# Mutating a minibinder against a rubrerythrin-domain protein

The target was a rubrerythrin diiron-binding domain-containing protein from Candidatus Cloacimonadota.

Target sequence: MDKKEELMVLAITEEIKAQKLYRKLHEIVDSEAAKGIFLRLIKIEELHEHKIKKLLNKEFPDHNYKFIPDEEYQAELNLKLNSPEDVYGFAIAKEQKAEALYTKLAIATDEQDIKDMLLMFAEDEKNHQEILEDEILRLSGILTWFDGDELTGLMEH

Starting binder sequence: NLDDIIEEQIEEIASLIIELIIEDEDNENAIKSLLFILFIVIREKEKADNDDDFEDIIDDLEVIQDILEFFLEEAEERRRR

Folding the sequences together gives this model.
Amino acid sequence: MDKKEELMVLAITEEIKAQKLYRKLHEIVDSEAAKGIFLRLIKIEELHEHKIKKLLNKEFPDHNYKFIPDEEYQAELNLKLNSPEDVYGFAIAKEQKAEALYTKLAIATDEQDIKDMLLMFAEDEKNHQEILEDEILRLSGILTWFDGDELTGLMEH
Amino acid sequence: NLDDIIEEQIEEIASLIIELIIEDEDNENAIKSLLFILFIVIREKEKADNDDDFEDIIDDLEVIQDILEFFLEEAEERRRR
């Protein structure tokens, strides 16, 4: 298999998996603000999937890939990931992998407009990692504001 | 003709983007990504010279428009709650 073809197939596969993780997060989080975040992330990943599929079809028109996430993956999500923190960690790992795939694909791409698009996709994945990391901090309650004096022997917020 | 359809769709997409900037302050990164892809599609239109090229452009514009309409509808739902 051509290396560029392999990178495209992996990238599309990771986009589909990420969308399923974000749908899981949308299902299990309690906050309407967080639900909105995941809906918006899904739409950007759908755009990525669309563009990479078109690139694959254009450069490798004889390919016969089917992009159906296997039932084992779906069952794994439902059985192993029961808290938002578990799903966030898994999602961050997938965004890191996707960022690396788009970077490698951009390096393998000569046409400047397509290279720029792939680098922008990598930047999107980096932004998604930051969003997920911020959500972890927010859920942990680590962003409480206490003055050192207030916390020691005082009862303020 | 396909060229007229594409021009009308680009104008509608521009309108939706302006509306979304006003309606959904928290979606800046996604809007930037959609704008970037729109600029790429416009440059592909300048190179287009057959019906297959024009159909590819229309397909991309439909995806962009569907996402923008989804974002606007979702923002509206947030205001209603």

All structures and binding effects described here were computed, not measured.

## 1. I37Y and I40F

With I37Y and I40F, the binder was predicted to hold the target more tightly. On binder helix 2, Tyr37 kept the target's Leu47 and Met117, trading Met120 and Phe121 for Lys51. Ile40 had touched only target Met117, whereas Phe40 also reached Lys51, Asp113 and Ile114. The larger rings probably covered this surface better. This mutant became the parent sequence.

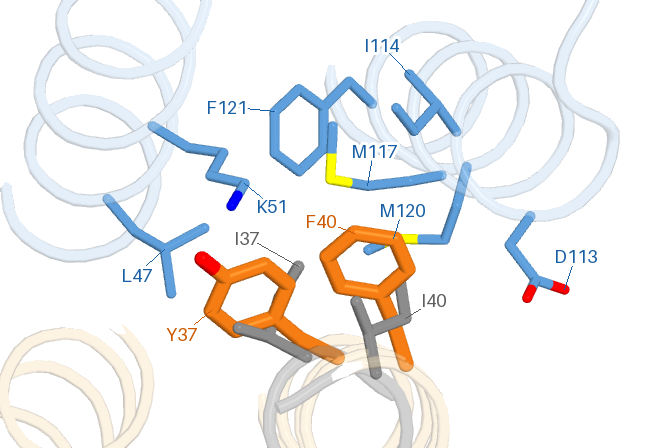
I37Y and I40F, with old side chains gray, new ones orange and target residues, including Leu47, Lys51 and Met117, blue. These views use one predicted model apiece and draw its polar contacts as dashes; the description keeps to bonds found in a majority of the models.

## 2. E44L and D56N

Relative to the parent sequence, E44L and D56N sharply lowered predicted affinity. Leu44 removed a negative charge near the target's Glu111 and Asp113 but only grazed its Lys51. On helix 3, Asn56 kept a backbone hydrogen bond to target Lys54 but lost the salt bridge, which may have outweighed any relief from repulsion.

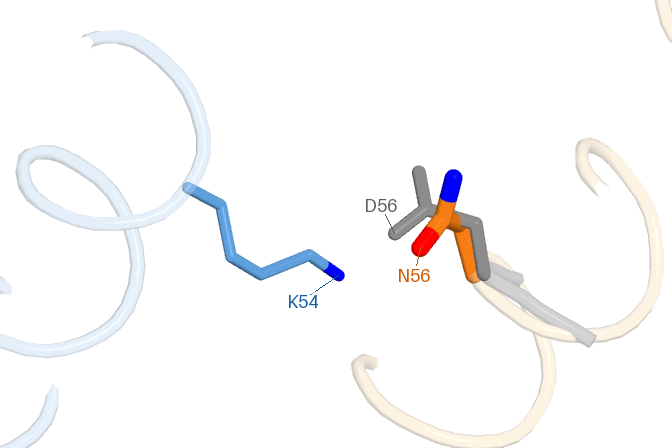
D56N beside target Lys54.

## 3. D56K and F71E

The D56K and F71E mutant was modelled as much looser than the parent sequence. It had no reliable pose, so only the old contacts offered clues. Lys56 probably faced repulsion from target Lys54, while Glu71 removed a ring that had rested against the target's Arg40, Lys43 and Ile44.

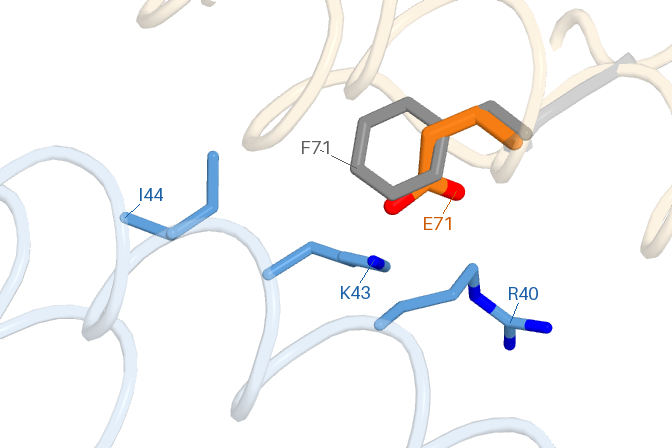
F71E laid onto the parent's pose, near target Arg40, Lys43 and Ile44.

## 4. Y37F, F40I and E74M

Introduced into the parent sequence, Y37F, F40I and E74M produced a loss in predicted binding. Phe37 kept the tyrosine's partners, but Ile40 let go of the target's Lys51, Ile114 and Met117. On helix 3, Met74 exchanged a salt bridge with target Arg40 for packing. Either loss could have contributed.

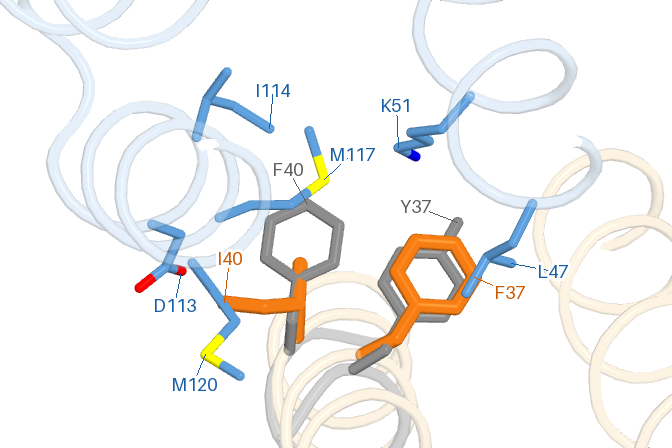
Y37F and F40I near target Leu47, Lys51, Asp113 and Met117.

## 5. S33F and F40R

Computed affinity decreased steeply following S33F and F40R. On helix 2, Phe33 gained broad packing but gave up serine's hydrogen bond to target Asp124. Arg40 replaced a well-packed ring with a positive charge close to target Lys51, a likely source of repulsion.

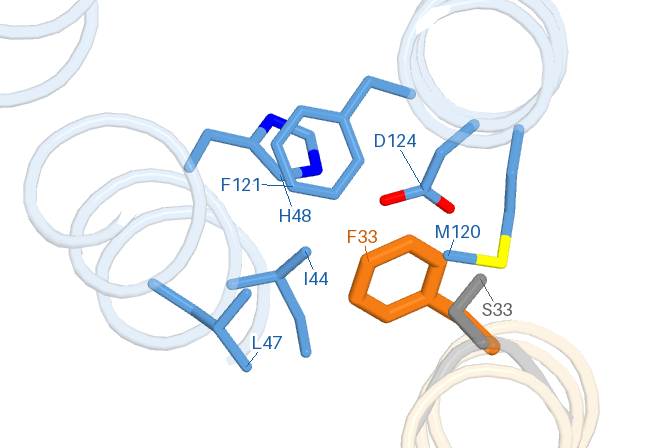
S33F among target Ile44, Leu47, His48, Met120, Phe121 and Asp124.

## 6. D60F and E74M

Against the parent sequence, D60F with E74M was predicted to be far weaker. No dependable pose emerged. Binder Asp60 had formed salt bridges with the target's Lys51 and Lys54, and Glu74 with its Arg40, so helix 3 had probably lost anchors at widely separated points.

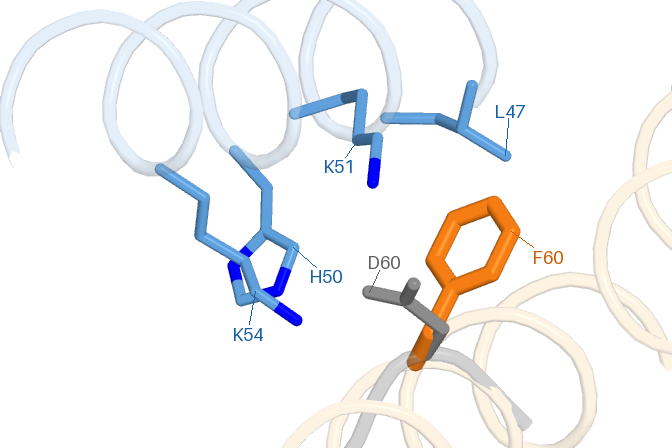
D60F laid onto the parent's pose, near target Lys51 and Lys54.

## 7. D24L and K47D

With D24L and K47D, the binder was expected to bind much more loosely, and its placement was uncertain. Asp24, in a binder loop, had only brushed target Arg40. Lys47 on helix 2 had paired with the target's Glu111 and Asp113, making charge reversal there the likelier problem.

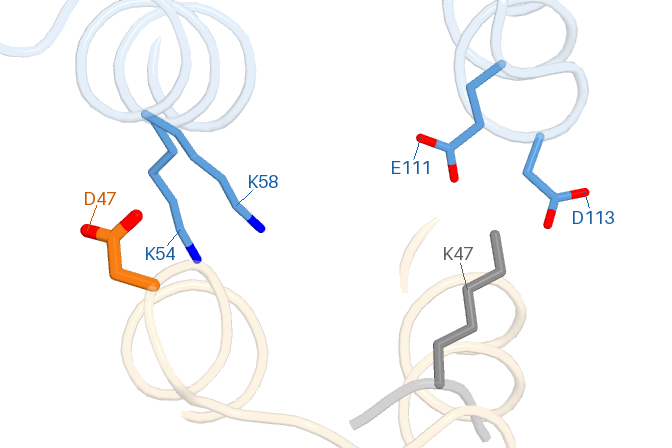
K47D laid onto the parent's pose, with target Lys54, Lys58, Glu111 and Asp113.

## 8. S33A and E74F

Predicted affinity was lowered by S33A and E74F. Lacking a hydroxyl, Ala33 lost the hydrogen bond to target Asp124. Phe74 lay against the target's Gly36 and Leu39 instead of pairing with Arg40. The added nonpolar contact apparently did not repay the polar losses.

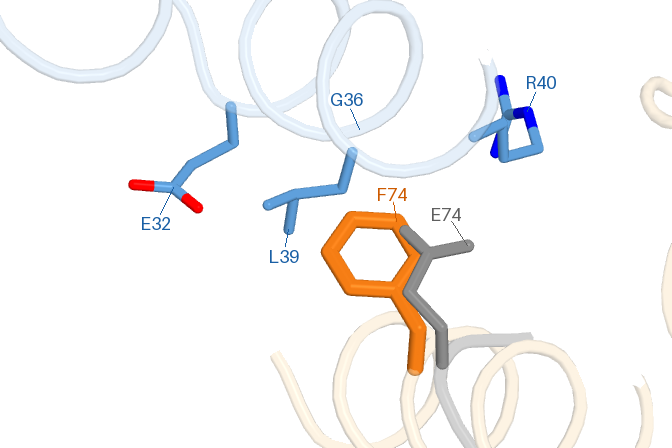
E74F near target Glu32, Gly36, Leu39 and Arg40.

## 9. R43H and R78Q

The R43H and R78Q mutant was computed to be far looser than the parent sequence. On helix 2, His43 still touched target Asp113, but without arginine's salt bridge. Gln78 removed a like charge near target Arg40, which gained binder Asp24 as a partner but lost Glu74. The broken charge pairs may have dominated.

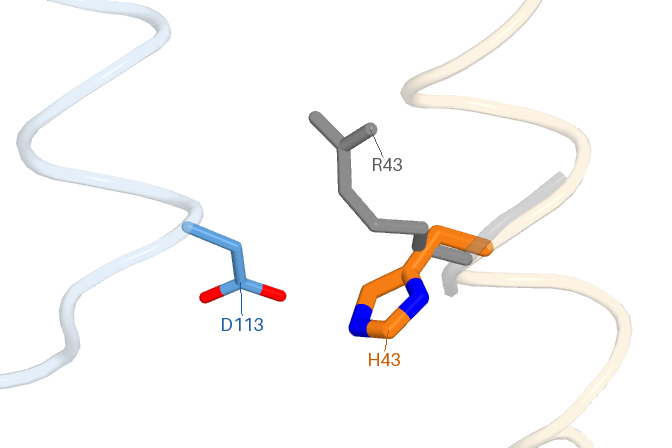
R43H beside target Asp113.

## 10. A30Q and S33Q

Placed in the parent sequence, A30Q and S33Q produced a large loss in modelled binding. Gln30 exchanged alanine's packing against target Ile44 for a hydrogen bond to Arg40, and Gln33 still bonded to target Asp124. These contacts did not readily explain so large a drop, though this part of helix 2 may suit small residues.

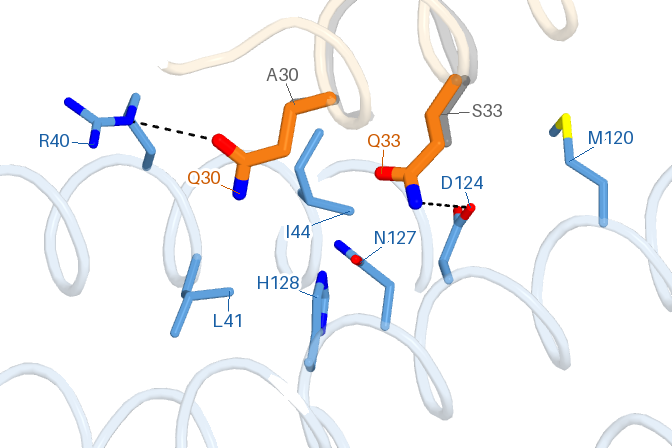
A30Q and S33Q near target Arg40, Ile44 and Asp124.

## 11. F40Y, R43M and F71R

Following F40Y, R43M and F71R, predicted affinity decreased greatly, leaving no trustworthy pose. Tyr40 added a hydroxyl at a packed site, Met43 removed the charge paired with target Asp113, and Arg71 put a positive charge where phenylalanine had met the target's Arg40 and Lys43. Any of these could have hurt.

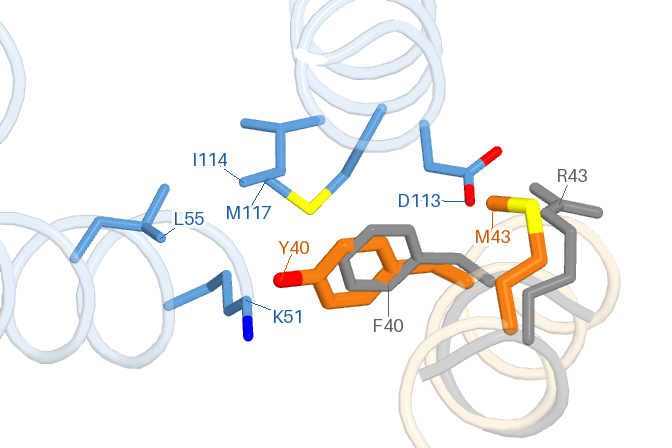
F40Y and R43M laid onto the parent's pose, near target Lys51, Asp113 and Met117.

## 12. D59T and E74N

Compared with the parent sequence, D59T with E74N gave much weaker computed binding. On helix 3, Thr59 still touched target His50 but lost aspartate's hydrogen bond to it and the salt bridge to Lys54. Asn74 reduced the salt bridge with target Arg40 to a hydrogen bond. Neutral side chains seemed poor substitutes for these acids.

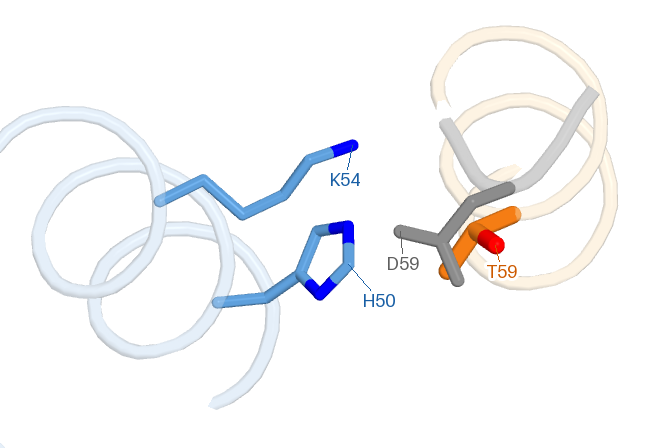
D59T beside target His50 and Lys54.

## 13. K47L, V63E and F70L

Carrying K47L, V63E and F70L, the binder was predicted to grip far more loosely. Its new Leu47 lost the salt bridges to target Glu111 and Asp113, a plausible cause. Glu63 hydrogen-bonded to the backbone of the target's own Leu47 but left His50, while Leu70 retained contact with target Leu39 and Lys43.

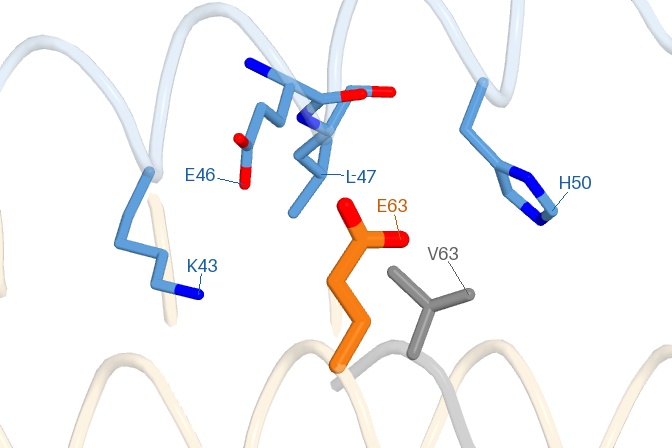
V63E near target Lys43, Glu46, Leu47 and His50.

## 14. F36Y and I67L

Relative to the parent sequence, F36Y and I67L greatly lowered modelled affinity. Tyr36 kept target Met120 but lost Asp116, and Leu67 met the target's Lys43 and Leu47 just as isoleucine had. Binder Leu34 also slipped off target Ile44. Such modest changes left the size of the drop unexplained.

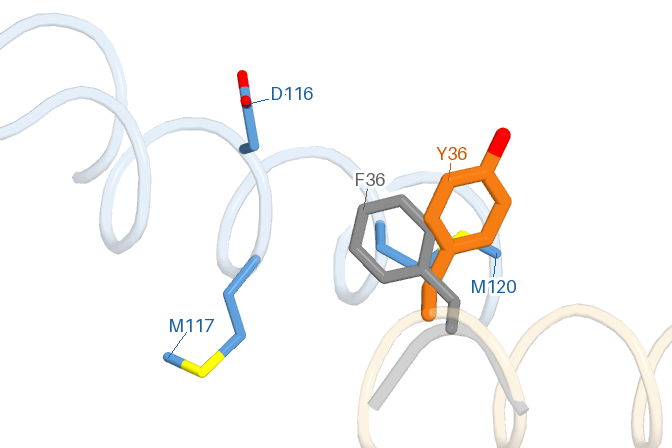
F36Y near target Asp116, Met117 and Met120.

## 15. N29L, A30V and S33H

The N29L, A30V and S33H mutant was predicted to be much looser than the parent sequence. Leu29 left target Asn127, though His33 preserved the hydrogen bond to Asp124. Both joined Val30 against target Ile44, while binder Leu34 lost contact there, suggesting crowding early in helix 2.

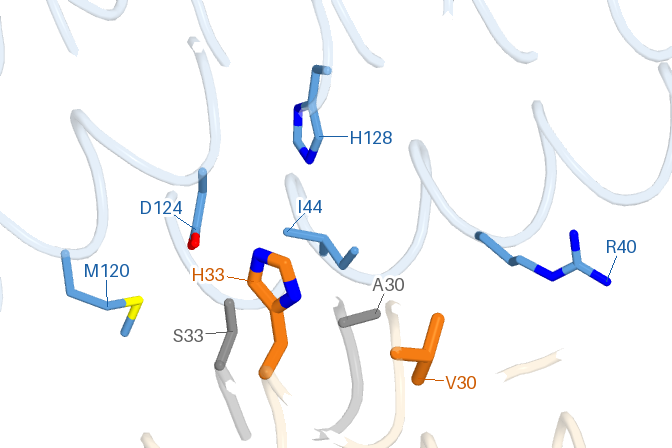
A30V and S33H near target Arg40, Ile44 and Asp124.

## 16. F40Q, D60L and V63Y

Together, F40Q, D60L and V63Y produced a large loss in predicted binding, and the pose shifted. Tyr63 added contact with target Lys43 and Glu46. However, Gln40 retained only target Met117, and Leu60 gave up the salt bridges to Lys51 and Lys54. Those losses could have masked any benefit from the new ring.

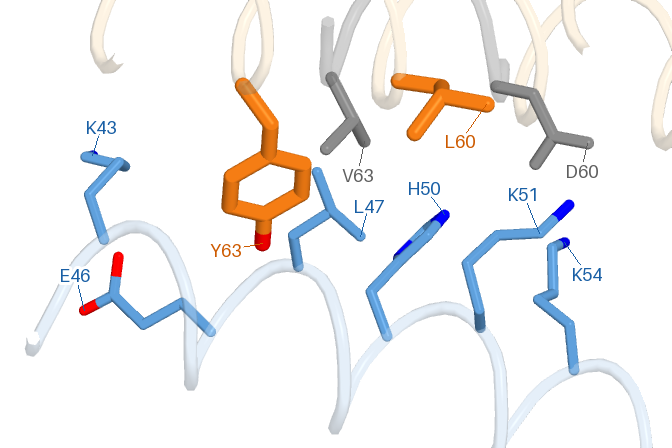
D60L and V63Y near target Glu46, Leu47, His50, Lys51 and Lys54.

## 17. R43T and F70Q

With the parent sequence as reference, computed affinity decreased after R43T and F70Q. The short Thr43 scarcely reached target Asp113, losing the salt bridge. Gln70 replaced packing against the target's Leu39 and Lys43 with a hydrogen bond to that lysine, apparently too little compensation.

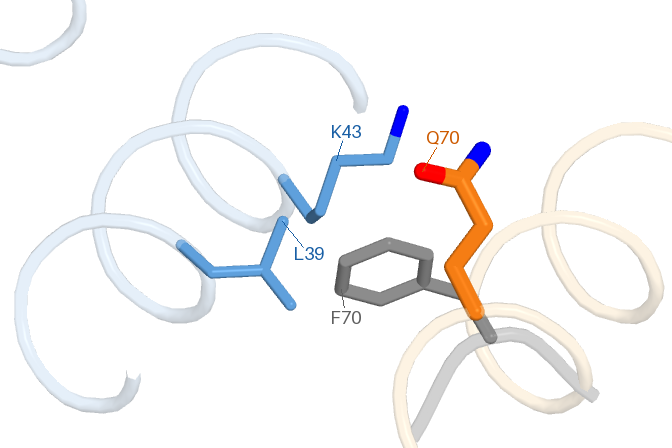
F70Q beside target Leu39 and Lys43.

## 18. Q9L, N29K and V63F

Against the parent sequence, Q9L, N29K and V63F gave stronger predicted binding. Lys29 stayed against target Asn127 and added a salt bridge to Glu130. Phe63 kept valine's contacts with target Leu47 and His50 and extended to Glu46. Position 9, on helix 1, had no stable target contact before or after, so the other mutations were likelier contributors, though neither was tested alone. All three were kept.

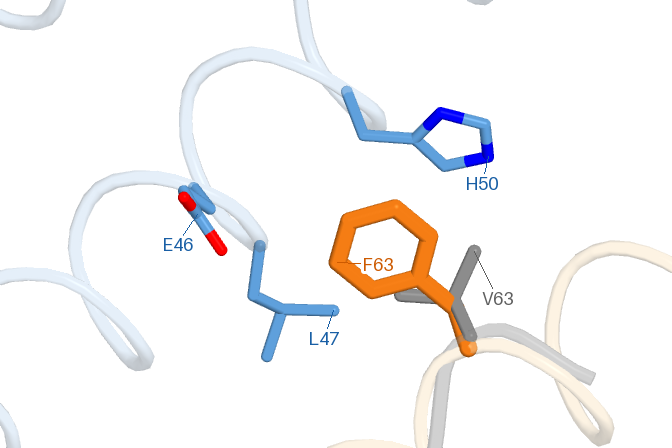
V63F beside target Glu46, Leu47 and His50.

## The resulting design

The best design combined Q9L, N29K, I37Y, I40F and V63F. It was predicted to bind far better than the starting binder, with a confidently modelled interface.

Final binder sequence: NLDDIIEELIEEIASLIIELIIEDEDNEKAIKSLLFYLFFVIREKEKADNDDDFEDIIDDLEFIQDILEFFLEEAEERRRR

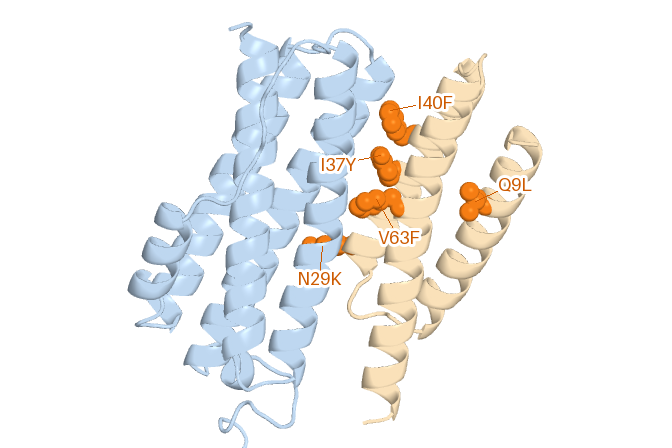
The final complex, with the target pale blue, the binder pale orange and side chains changed from the start as orange spheres.

## What this target wants from a binder

The predictions favored an aromatic-rich face across binder helices 2 and 3. Phe36, Tyr37 and Phe40 covered the surface around target Met117 and Met120, while Phe63, Ile67, Phe70 and Phe71 followed the target helix from Leu39 to His50. Small residues fared best at binder positions 30 and 33, with alanine against target Ile44 and serine hydrogen-bonded to Asp124.

Around that face, the predictions favored complementary charges. Binder acids at 56, 59 and 60 met target Lys54, with Asp60 also reaching Lys51, and binder Glu74 met target Arg40. The binder's Arg43 and Lys47 served the target's Glu111 and Asp113 patch, and its Lys29 reached target Glu130.

Mutations always came in groups, so these individual preferences remained inferences. Still, every mutant that replaced a salt-bridging residue or Phe40 was predicted to bind worse. The predictions argued against trading those charge pairs for packing, placing positive charges beside the target's lysines and arginine, or enlarging binder positions 30 and 33.